Researcher: The target is an acyl carrier protein from Bacillales: MNETIINEIKNTLMELKVLNLRIDEINPEQEIIYYGIQSVHFIQLIVKLETKYNIEFDDEVLHINKLSTVNKIAMYIEKKLDGENSIQIS

The starting design is a 72-residue minibinder: SREEQIEYDKALLPKVRRVKKVLKKERKEVQKLIKEKPSEEDEELEKEITKYLSDFDKLEKEIEEELKELLN

Predicted structure:
Amino acid sequence: MNETIINEIKNTLMELKVLNLRIDEINPEQEIIYYGIQSVHFIQLIVKLETKYNIEFDDEVLHINKLSTVNKIAMYIEKKLDGENSIQIS
Amino acid sequence: SREEQIEYDKALLPKVRRVKKVLKKERKEVQKLIKEKPSEEDEELEKEITKYLSDFDKLEKEIEEELKELLN
Repeated sequence: MNETIINEIKNTLMELKVLNLRIDEINPEQEIIYYGIQSVHFIQLIVKLETKYNIEFDDEVLHINKLSTVNKIAMYIEKKLDGENSIQIS
Repeated sequence: SREEQIEYDKALLPKVRRVKKVLKKERKEVQKLIKEKPSEEDEELEKEITKYLSDFDKLEKEIEEELKELLN
């Protein structure tokens, strides 16, 4: 598992200012709704991550139930960086 | 900064609109299933999707208002 991407997602979650815990208390295997993350916070997180990694998440995964843990989000980002077409952002 | 917030809101707004579009399509599909054969599960799902749509509509309006102020 890519720990750099995991840590970046955790940092980005903390930027939303909706969590009442320390970054090291975030379990990458725990469903993020457990921490009080709502669907609107999930989309805010995704947009921040798209900017940080210069990628675009597919419409199919813009649902909190599809990428429900930090691990799943990290795996998706890793896959986009490894094998998908380059993304032009303007 | 003001510029960073503008750039984030400009990226967020179309994403919120795309999510709303997907949710509206999903709600129509669930409403069709309810009409064909009512079920408690599908009715609860339709209510949940409607709640998500309300939340995203509120967020969309907040972003639009914030951009209007920041660009003014």

Modeller: All structures and mutation effects here are computed predictions, not measurements.

Researcher: The first step is Y8V in the binder. Is it bad news for binding?

Modeller: Yes, predicted binding suffers badly. Y8, on the first helix, hydrogen-bonds to the backbone of target Q44 and lies against target V47 and K48. With valine, no reliable binding arrangement emerges, plausibly because it lacks both tyrosine's reach and its hydroxyl. The starting design remains the current lead.

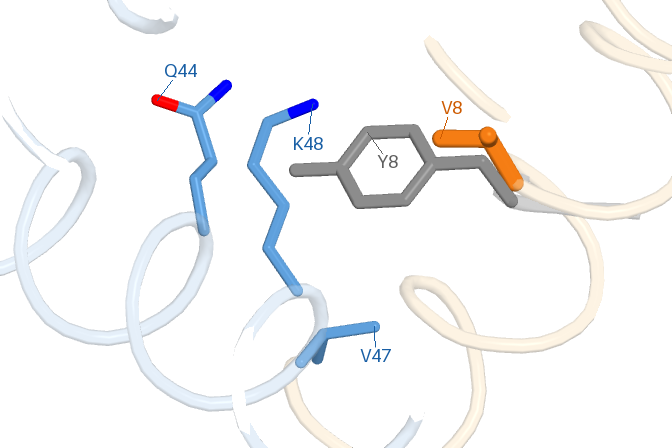
Y8V laid onto the earlier design's pose, with the old side chain gray, the new one orange, and target Q44, V47 and K48 blue. Throughout, dashed lines are the polar contacts of just the one model drawn; only those that persist from model to model count as bonds in the text.

Researcher: Would K58Q strengthen the binder's grip?

Modeller: No, modelled binding stays roughly where it was. Neither lysine nor glutamine at this second-helix position keeps contact with the target. Binder Y52 comes to rest against target S39, without evident benefit, and the mutation is not kept.

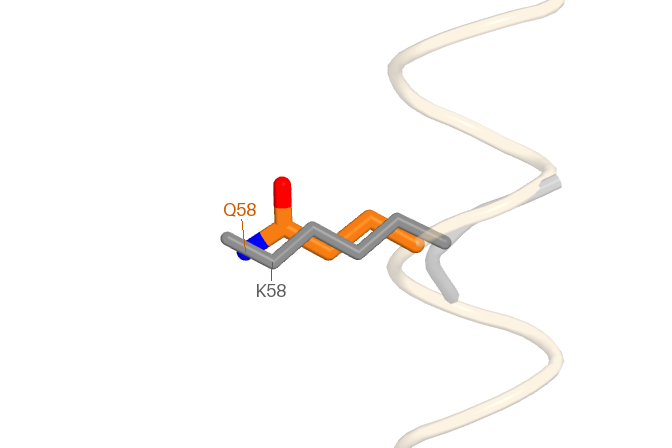
K58Q, with no target residue near enough to draw.

Researcher: Is complex formation favoured or disfavoured by Y8T?

Modeller: Strongly disfavoured, the prediction says. Where tyrosine engages target Q44, V47 and K48, threonine leaves the binder's placement uncertain. It has a hydroxyl, but probably holds it too close to its own backbone to substitute, and it offers no ring for packing. Y8 stays.

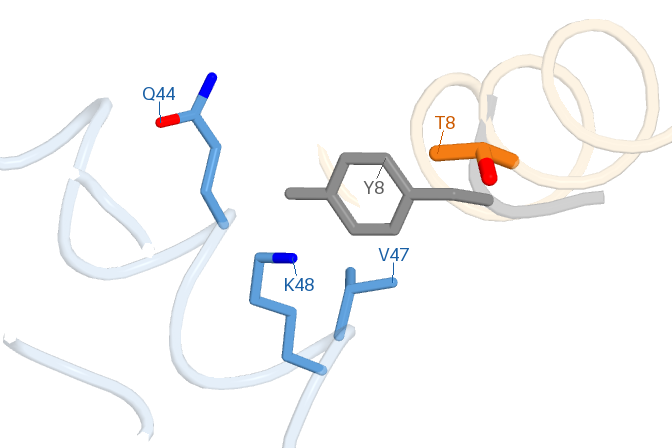
Y8T beside target Q44, V47 and K48.

Researcher: Is the interaction likely to be reinforced by L12I with F56Y?

Modeller: No, it is predicted to be severely undermined, so both are dropped. On the first helix, L12 touches target I43, Q44 and V47, whereas isoleucine keeps only I43. On the second, F56 covers target S39, V40 and I43, and tyrosine trades V40 for H63.

Binder A11, R18 and V22 gain contacts with target V47, L62 and D59 respectively, while binder V19 loses target I43. Altered branching or the added hydroxyl may disturb the hydrophobic fit, but their effects can't be separated.

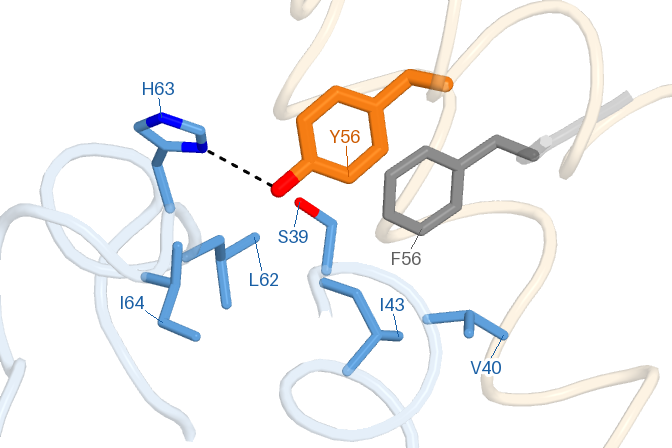
F56Y among target S39, V40, I43, L62, H63 and I64.

Researcher: Summarise the binding consequence of K15N.

Modeller: Greatly reduced predicted binding. K15, on the first helix, lays its hydrocarbon stretch along target I43, V47 and L62, and its charged tip forms a salt bridge with target E50. Short, neutral asparagine seems unsuited to either job, and the variant has no dependable docked position. K15 stays.

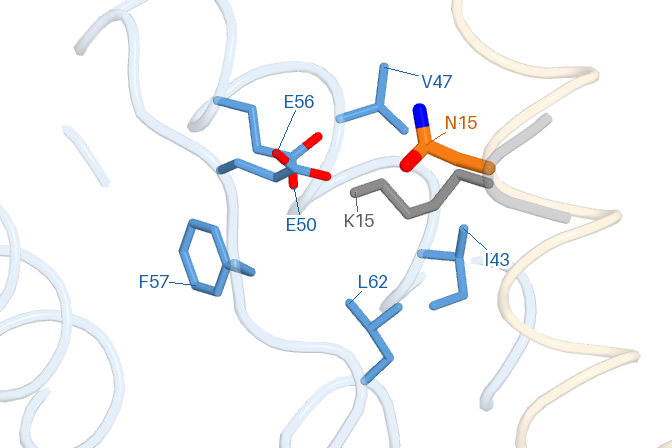
K15N with target I43, V47, E50, E56, F57 and L62.

Researcher: Any binding benefit from L59P?

Modeller: None. It's a predicted liability and is discarded. Proline still touches target V40, as leucine does. However, binder L12 loses target V47, while binder V16, L23 and Y52 pick up target I43, H63 and S39 respectively. Proline lacks the backbone hydrogen-bond donor a helix relies on, so it may distort the second helix and shift the fit.

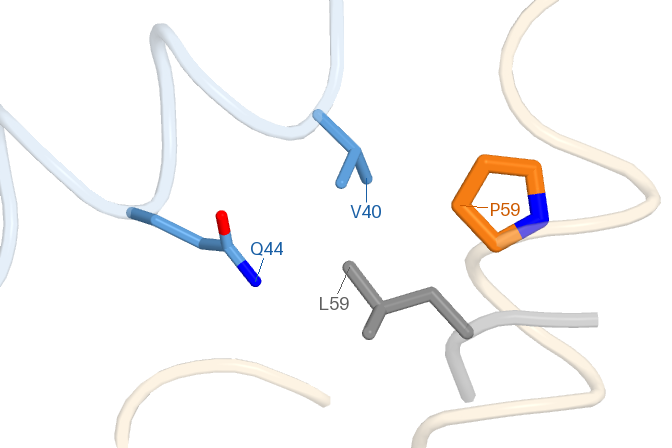
L59P near target V40 and Q44.

Researcher: Is Y8N together with R18K bad news for binding?

Modeller: Yes, computed binding falls sharply, and neither is kept. N8 only grazes target V47 and K48, and the hydrogen bond to target Q44 is gone. Further along the first helix, K18 preserves arginine's packing and salt bridge with target D59. That points to the lost tyrosine, in line with the earlier steps, though R18K's own effect isn't isolated.

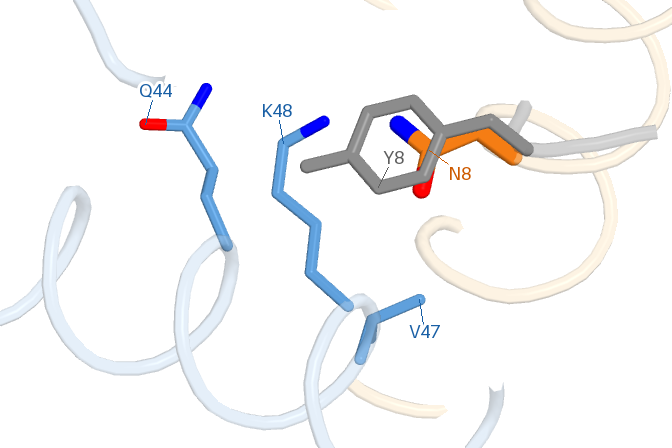
Y8N alongside target Q44, V47 and K48.

Researcher: Would E48M with F56L tighten the hold on the target?

Modeller: No, the modelled hold weakens, so the current lead stands. Both are on the second helix, where position 48 has no lasting target contact before or after. L56 keeps target V40 and I43 but loses S39, which binder Y52 now touches. Leucine may cover this patch less well than a phenyl ring, although E48M could contribute.

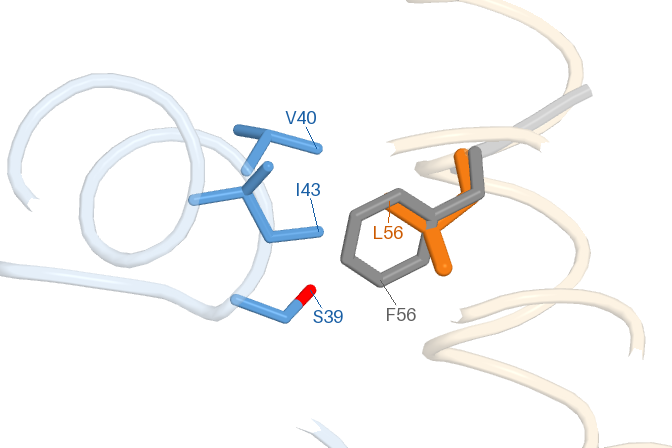
F56L with target S39, V40 and I43.

Researcher: Does E64I favour or disfavour complex formation?

Modeller: It favours it in the prediction, and this variant becomes the current lead. Neither glutamate nor isoleucine at this second-helix site makes a persistent target contact, so the contacts don't explain the gain.

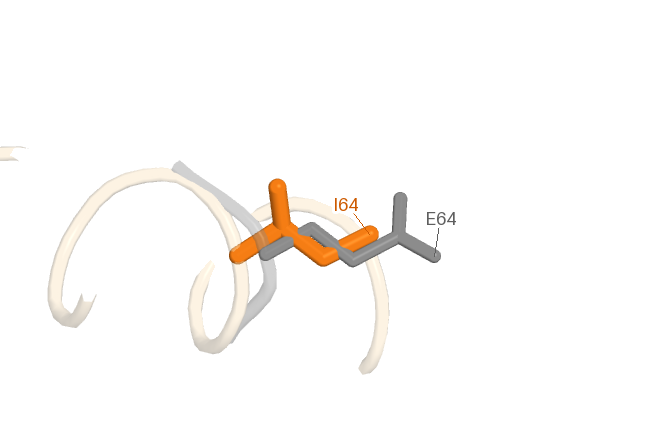
E64I, with no target residue within drawing range.

Researcher: Are L12Y and V19I together likely to reinforce the interaction?

Modeller: No, they are expected to undermine it heavily, and neither carries forward. In the current lead, L12 meets target I43, Q44 and V47, and V19, also on the first helix, meets target I43 and L62. The variant can't be placed with confidence. Both replacements are larger, so crowding at either site is plausible.

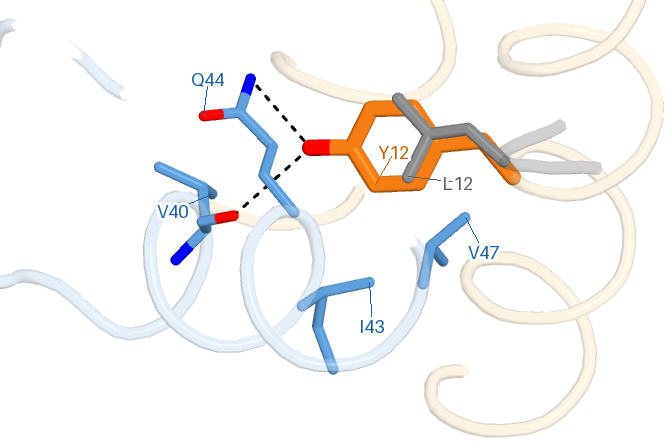
L12Y amid target V40, I43, Q44 and V47.

Researcher: What is the binding consequence of Y8T, now in the design carrying E64I?

Modeller: Again, much reduced predicted binding. Tyrosine's hydrogen bond to target Q44 and its packing against V47 and K48 give way to an uncertain complex. E64I apparently can't compensate, so Y8 remains.

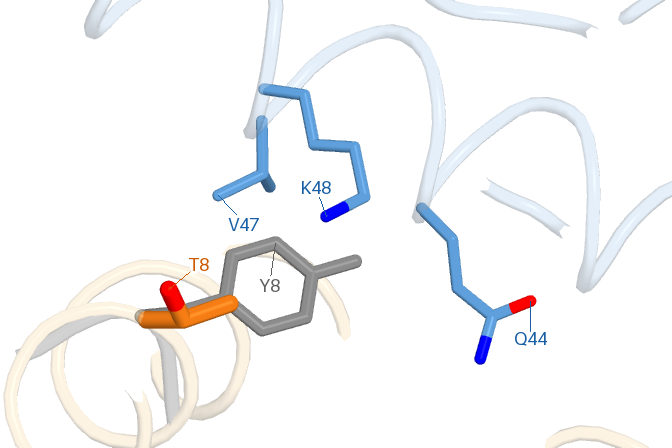
Y8T laid onto the earlier design's pose, with target Q44, V47 and K48.

Researcher: Any benefit from E26R?

Modeller: No benefit and no real harm are predicted. E26, on the first helix, only brushes target H63, and arginine finds no regular partner on the target. The site seems too peripheral for a charge reversal to matter. The current lead is unchanged.

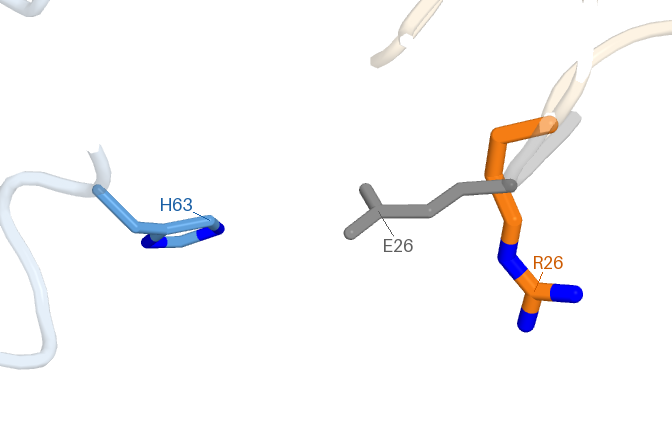
E26R near target H63.

Researcher: Is V22L bad news for binding?

Modeller: No, good news: predicted binding rises, and V22L joins E64I in the current lead. Valine at this first-helix site scarcely reaches target H63, whereas leucine rests against target D59. Binder L59 also gains contact with target Q44. The longer side chain probably extends packing at the edge of the interface.

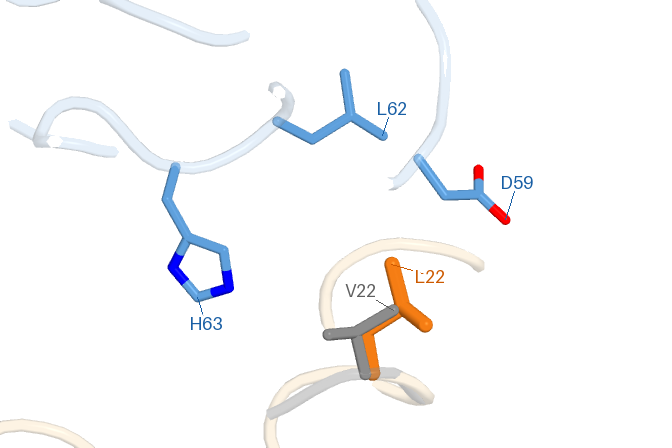
V22L with target D59, L62 and H63.

Researcher: Would K61V strengthen the grip?

Modeller: No, computed binding is about the same, and the mutation is left out. Neither side chain at this second-helix position consistently engages the target, which fits the lack of effect.

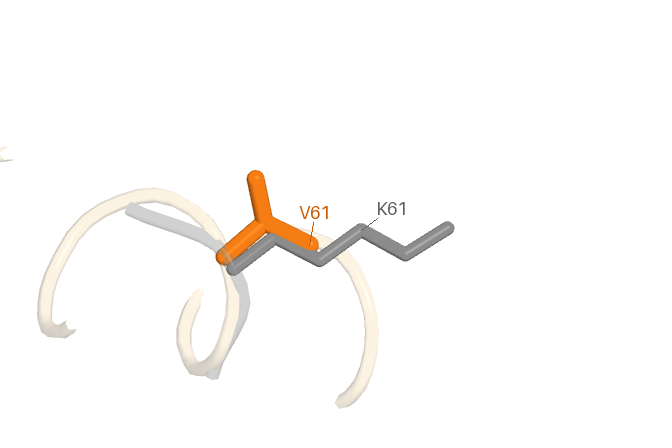
K61V, with no target residue close enough to show.

Researcher: Is complex formation favoured or disfavoured by E48Q plus Y52D?

Modeller: Favoured, by the prediction, and both enter the current lead. On the second helix, Y52 leans on target S39, while D52 hydrogen-bonds to it. A carboxylate is a natural partner for serine, which could explain the gain. Position 48 has no sustained target contact either way, but the mutations arrive together, so neither can take sole credit.

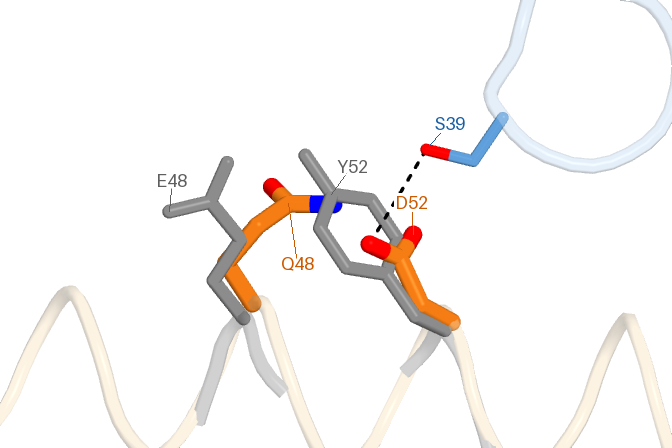
Y52D and E48Q, with target S39.

Researcher: Is the interaction likely to be reinforced by L12R with V19G?

Modeller: No, it is predicted to be badly undermined, and both are rejected. L12's contacts with target I43, Q44 and V47, and V19's with target I43 and L62, give way to a complex with no trustworthy arrangement. Arginine brings charge to a largely nonpolar patch, while glycine removes a packing side chain and tends to loosen helices. Either or both could be responsible.

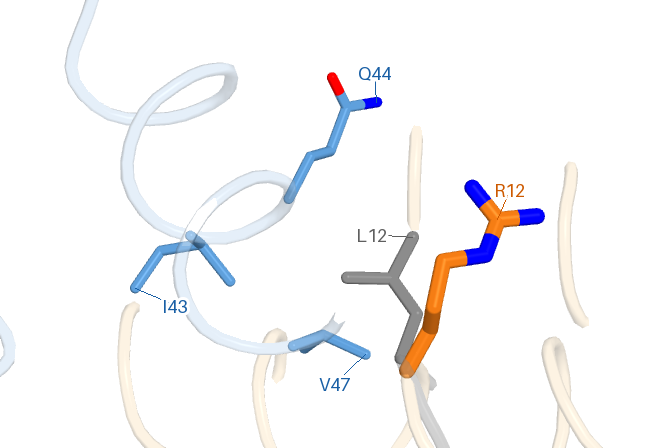
L12R beside target I43, Q44 and V47.

Researcher: Which design is best overall?

Modeller: The one carrying V22L, E48Q, Y52D and E64I. Its predicted binding is far better than the starting design's, and its interface is modelled with confidence. Its sequence is: SREEQIEYDKALLPKVRRVKKLLKKERKEVQKLIKEKPSEEDEELEKQITKDLSDFDKLEKEIIEELKELLN

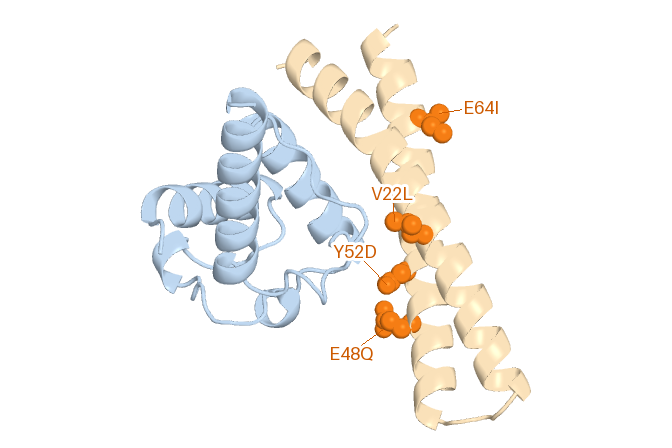
The whole final complex, with the target pale blue, the binder pale orange and the side chains that differ from the start as orange spheres.

Researcher: What does this target want from a binder?

Modeller: The predictions favour hydrophobic cover over target V40, I43, V47 and L62, with polar partners around it. On the binder's first helix, that means tyrosine at 8 to reach the backbone of target Q44, nonpolar L12 and V19, and long, positive side chains at 15 and 18 for target E50 and D59. Leucine is preferred to valine at binder position 22.

On the second helix, F56 and L59 supply the packing. D52, hydrogen-bonded to target S39, is favoured in combination with binder Q48, and binder I64 helps for reasons the contacts don't reveal.

The predictions argue against short side chains at binder positions 8 and 15, and proline at 59. They also discourage replacing L12, V19 or F56, though that evidence comes only from paired mutations.